How can a small protein grip a surface where oily side chains lie among charged ones? It has to shield nonpolar groups from water without stranding a charge or crowding like charges together. That is the problem posed by the large ribosomal subunit protein uL23 of Mycolicibacterium smegmatis. All structures and binding effects described here are computed, not measured.

Target sequence: ATITDPRDIILAPVISEKSYGLIEDNVYTFVVHPDSNKTQIKIAIEKIFDVKVDSVNTANRQGKRKRTRTGFGKRKSTKRAIVKLAAGSKPIDLFGAPA

Starting minibinder, 86 residues: SAWFFRAMLEYLYFRAKRQPRIIRDTFFEEIDDLEGPSARFVRRVIRDFRMAYNMAESPDSKAFIQMFIDRLERVLRRVEEREAHQ

The binder meets the target with three helices. Each candidate makes changes to the reference, meaning the best design so far, and is compared with it. The starting design is the first reference.

The first candidate changes binder Trp3 to Gln and Met8 to Lys, and it is a poorer predicted binder. In the reference, Trp3 rests on target Pro91 and Ile92, while Met8 lies against target Pro13, Phe30 and Phe49. Putting a charge among those nonpolar residues is plausibly costly, but the candidate cannot be placed reliably, so its contacts are unknown. Neither change is kept.

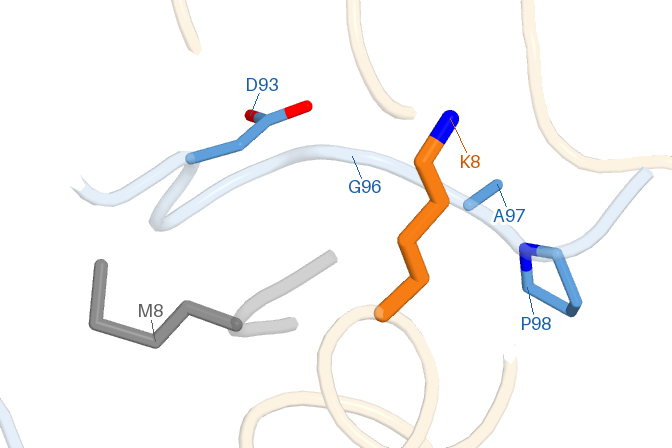
Met8 to Lys, with the old binder overlaid on the new pose, the old side chain gray, the new one orange, and target Asp93, Gly96, Ala97 and Pro98 blue. The close-ups each come from a single predicted structure, whose polar contacts are dashed; the text goes by what most predictions agree on, which may be fewer bonds.

Next come Arg24 to Lys and Phe41 to Glu, and the predicted effect is strongly negative. Binder Arg24 has no lasting target contact, whereas Phe41, in the third helix, covers target Ile15, Ser16, Glu17 and Tyr20. Replacing that ring with an acid near Glu17 is the likelier culprit, although the new pose is too uncertain to confirm it. The reference stands.

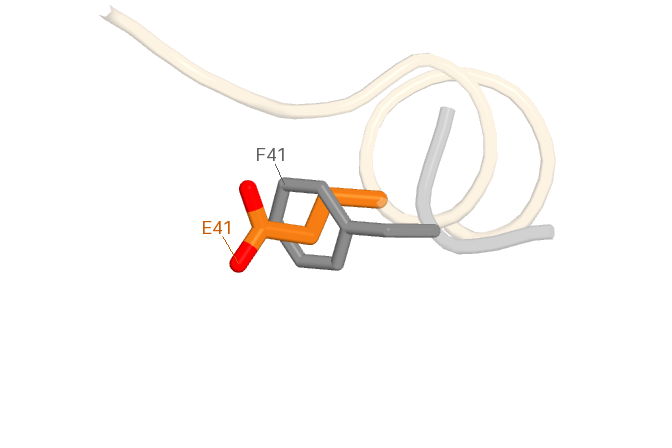
Phe41 to Glu, with the old binder overlaid on the new pose.

Changing Trp3 to Met and Asp48 to Phe is expected to hurt. Binder Asp48, also in the third helix, hydrogen-bonds to target Tyr20, a bond that a phenylalanine side chain cannot reproduce. Methionine meanwhile offers target Pro91 and Ile92 less surface than tryptophan does. Without a trustworthy pose, either explanation remains possible, and both changes are dropped.

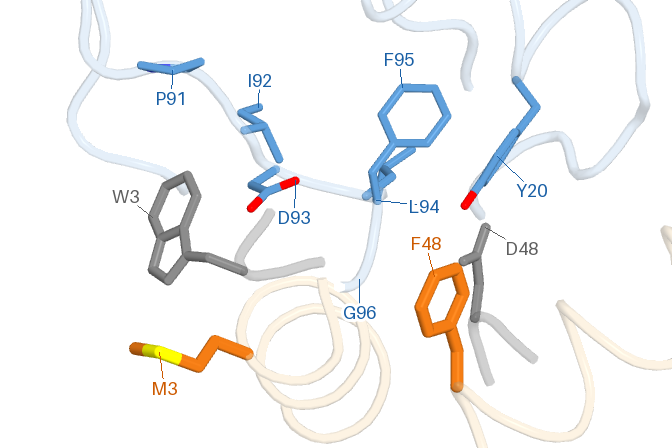
Trp3 to Met and Asp48 to Phe, with target Tyr20 and Pro91 through Gly96.

In the second helix, Phe27 to Met and Glu29 to Asn give a better predicted binder. Met27 keeps the packing on target Ala12 and Pro13 but not Ile15, and Asn29 gives up a salt bridge to target Arg75. These local losses do not explain the gain. The first helix may seat better, since binder Phe4 and Phe5 now reach target Pro13, and Phe4 also meets target Ile92. This candidate becomes the reference.

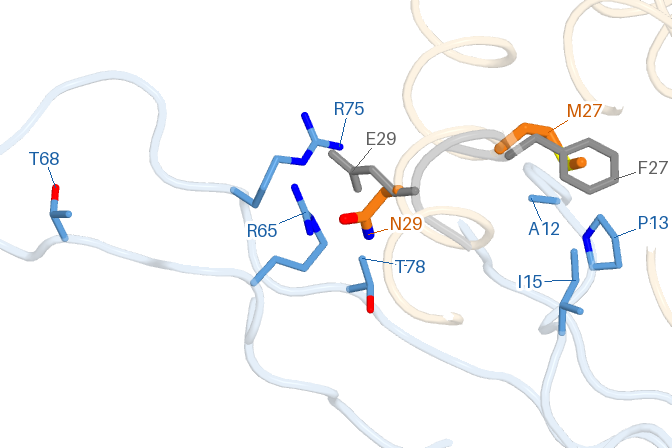
Phe27 to Met and Glu29 to Asn, with target Ala12, Pro13, Ile15 and Arg75.

With Trp3 to Leu and Arg6 to Tyr, both in the first helix, predicted binding is about the same. Leu3 touches target Asp93 and Ala97, just as tryptophan does in the current reference. Tyr6 stays against target Phe95 but loses arginine's salt bridge to Asp93. New bonds elsewhere, including one from binder Ser1 to Asp93, may compensate. The reference is retained.

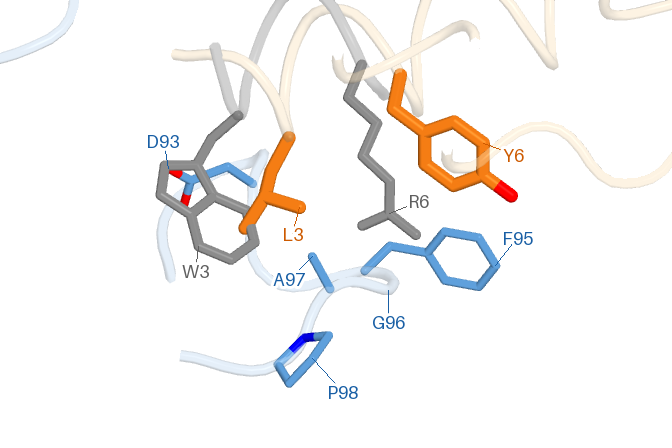
Trp3 to Leu and Arg6 to Tyr, with target Asp93, Phe95 and Ala97.

Pairing Trp3 to Leu with Pro37 to Glu is predicted to stabilize the complex. Leu3 still touches target Asp93. Binder Glu37 replaces a loop proline that had no consistent partner and sits near target Glu17, a like-charge pairing that hardly explains a benefit. The gain may be indirect: binder Tyr11 and Phe14 now contact target Phe95, and binder Arg6 hydrogen-bonds to the Asp93 backbone. Both changes are carried forward.

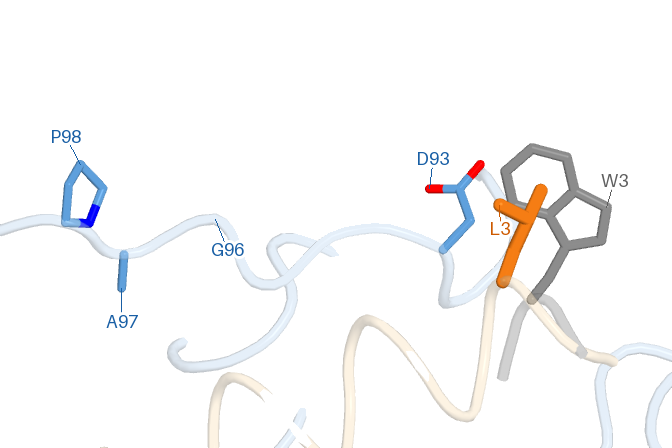
Trp3 to Leu, with target Asp93, Gly96, Ala97 and Pro98.

For Phe14 to Glu and Arg15 to Ala, the predicted effect is neutral. Both first-helix positions surrender contacts. Glu14 leaves target Phe95, and Ala15 only grazes target Arg7, where arginine bonded to that residue's backbone and formed a salt bridge with target Asp8. Fresh packing, such as binder Leu3 on Phe95, may offset the losses. The candidate is set aside.

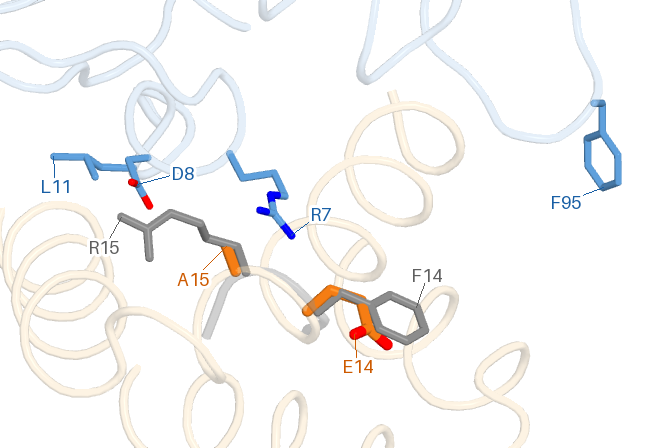
Phe14 to Glu and Arg15 to Ala, with target Arg7, Asp8, Leu11 and Phe95.

Phe5 to Met together with Arg6 to Tyr is predicted to destabilize the complex. Binder Phe5 spans target Pro13, Ile15 and Tyr20, while methionine reaches only Tyr20. Tyr6 loses the hydrogen bond to the backbone of target Asp93 and finds no stable partner. A broad ring probably fills the space at position 5 better than a slender chain. The reference holds.

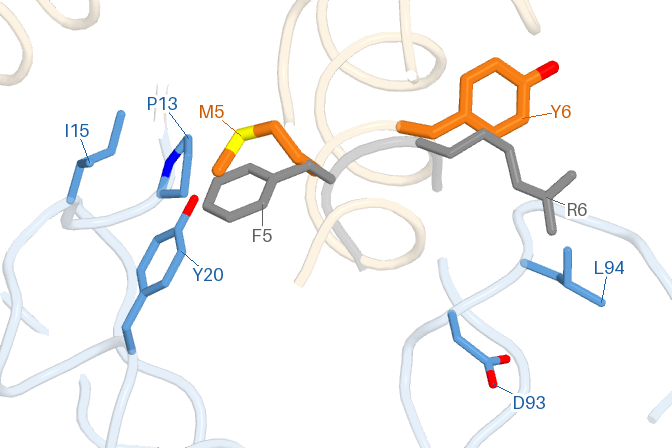
Phe5 to Met and Arg6 to Tyr, with target Pro13, Ile15, Tyr20, Asp93 and Leu94.

Combining Arg6 to Tyr with Arg15 to Ala is expected to help slightly. The arginines' bonds to target Asp93, Arg7 and Asp8 disappear, but binder Gln19 now hydrogen-bonds to the Asp8 backbone and binder Arg18 leans on Arg7. Perhaps the small alanine lets its neighbors approach. The previous candidate also carries Tyr6, so the difference between the two traces to positions 5 and 15. This becomes the reference.

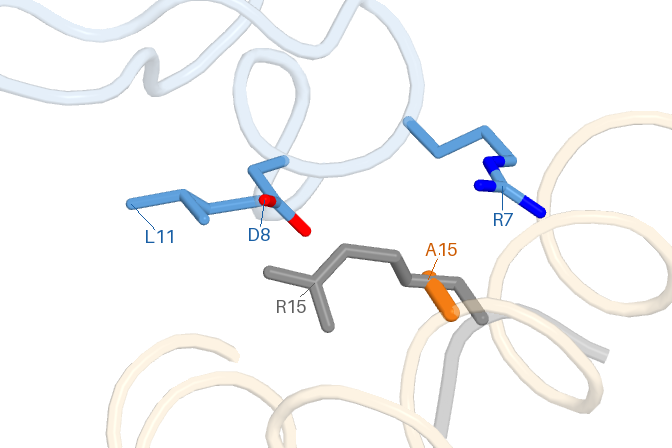
Arg15 to Ala, with target Arg7, Asp8 and Leu11.

In the third helix, Phe41 to His and Arg44 to Leu leave predicted binding essentially unchanged. His41 preserves the packing on target Ser16, Glu17 and Tyr20 and adds hydrogen bonds to the target backbone at Ile15 and Glu17. Leu44 meets Tyr20 as arginine does. The added bonds bring no net advantage, possibly because they replace bonds to water. Neither change is adopted.

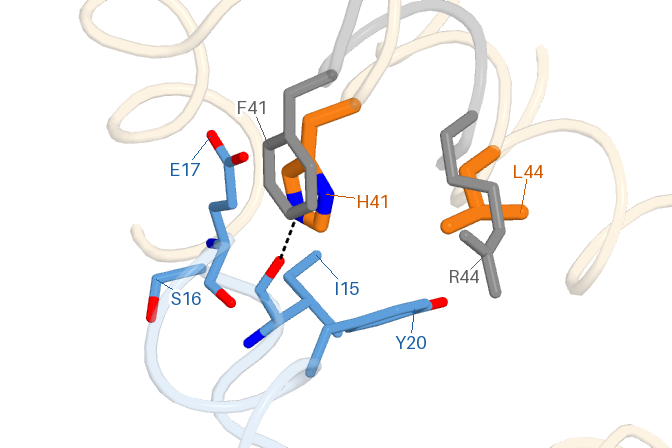
Phe41 to His and Arg44 to Leu, with target Ile15, Ser16, Glu17 and Tyr20.

A candidate with Ala7 to Lys and Phe41 to Asp is a poorer predicted binder. In the first helix, Lys7 keeps target Leu94 and trades target Asp93 for Phe49. Binder Asp41 loses target Ser16 and Tyr20 and puts its negative charge beside target Glu17. That echoes the glutamate candidate, though lysine may share the blame. Both changes are discarded.

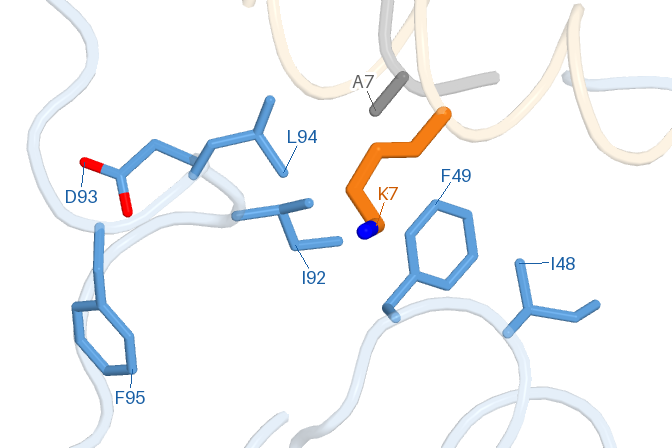
Ala7 to Lys, with target Ile48, Phe49 and Ile92 through Phe95.

The predicted effect of Phe41 to Asn and Val45 to Trp is negative. Asn41 retains only target Glu17, while the much larger Trp45 touches the same target residues as valine, Ile15 and Tyr20. Asparagine is uncharged, which suggests that losing the ring matters even without repulsion, but the extra bulk at position 45 could also be responsible. The reference remains.

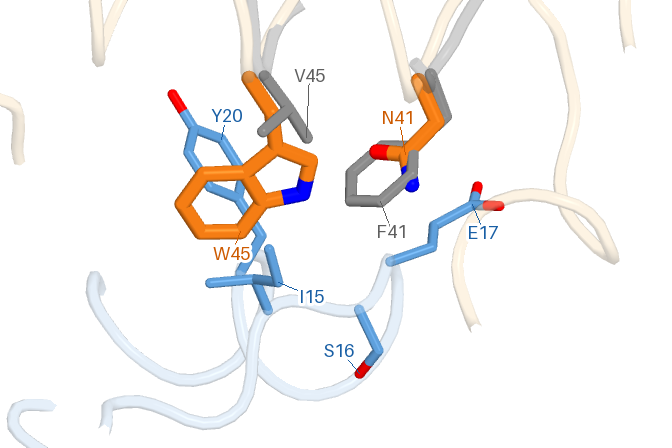
Phe41 to Asn and Val45 to Trp, with target Ile15, Ser16, Glu17 and Tyr20.

Tyr11 to Trp with Asn29 to Asp is expected to make little difference. Trp11 holds on to target Ile48 and Phe49, loses target Ile10 and Phe95, and rests against target Arg7 instead of bonding to its backbone. Binder Asn29 hydrogen-bonds to target Arg75 in this reference, whereas aspartate forms a salt bridge with target Lys76. The exchanges appear to balance, and neither is kept.

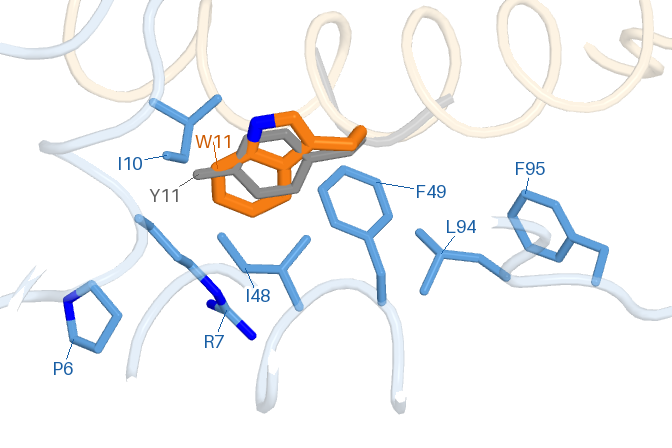
Tyr11 to Trp, with target Arg7, Ile10, Ile48, Phe49 and Phe95.

Ala7 to Pro and Arg44 to Met yield a comparable predicted binder. Pro7 keeps target Asp93 and exchanges target Leu94 for Phe49 and Ile92, while Met44 stays on target Tyr20. Proline usually strains a helix, but its place early in this one and its new packing may soften the cost. The reference is unchanged.

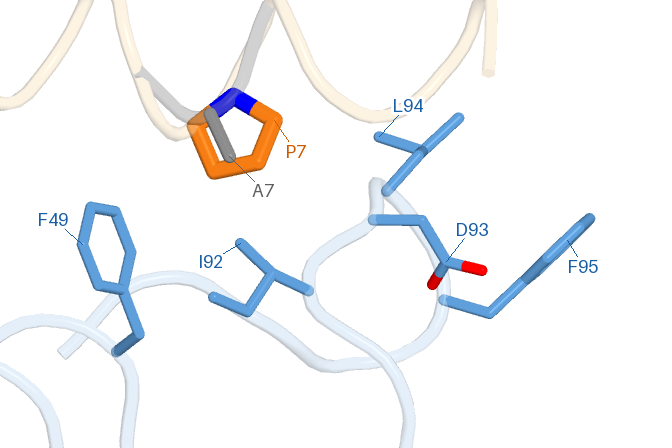
Ala7 to Pro, with target Phe49 and Ile92 through Phe95.

The best design overall carries Trp3 to Leu, Arg6 to Tyr, Arg15 to Ala, Phe27 to Met, Glu29 to Asn and Pro37 to Glu. It is a far better predicted binder than the start, with a confidently modelled interface.

Final sequence: SALFFYAMLEYLYFAAKRQPRIIRDTMFNEIDDLEGESARFVRRVIRDFRMAYNMAESPDSKAFIQMFIDRLERVLRRVEEREAHQ

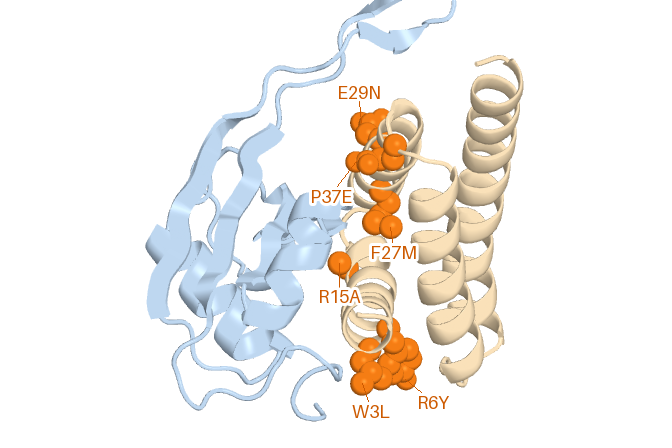
The final complex, with the target pale blue, the binder pale orange and side chains that differ from the start as orange spheres.

The predictions favor a broad nonpolar core with a polar rim, though paired changes make each position's role an inference. In the first helix, aromatic Phe4, Phe5 and Tyr11, with flexible Met8, together cover target Pro13, Phe30, Phe49 and Phe95. The second helix sets Met27 against target Ala12 and Pro13. The third favors a ring at position 41, phenylalanine or histidine, with compact Val45 and hydrogen-bonding Asp48 around target Tyr20. At the rim, binder Arg18 pairs with target Asp5 and Asp8, while binder Glu30 and Asp33 face target arginines.

Binder positions 15, 29 and 44 appear not to need a charge. The predictions argue against an acid or small amide at position 41 and, more tentatively, against a charge at 8, loss of the ring at 5, or large aromatics at 45 and 48.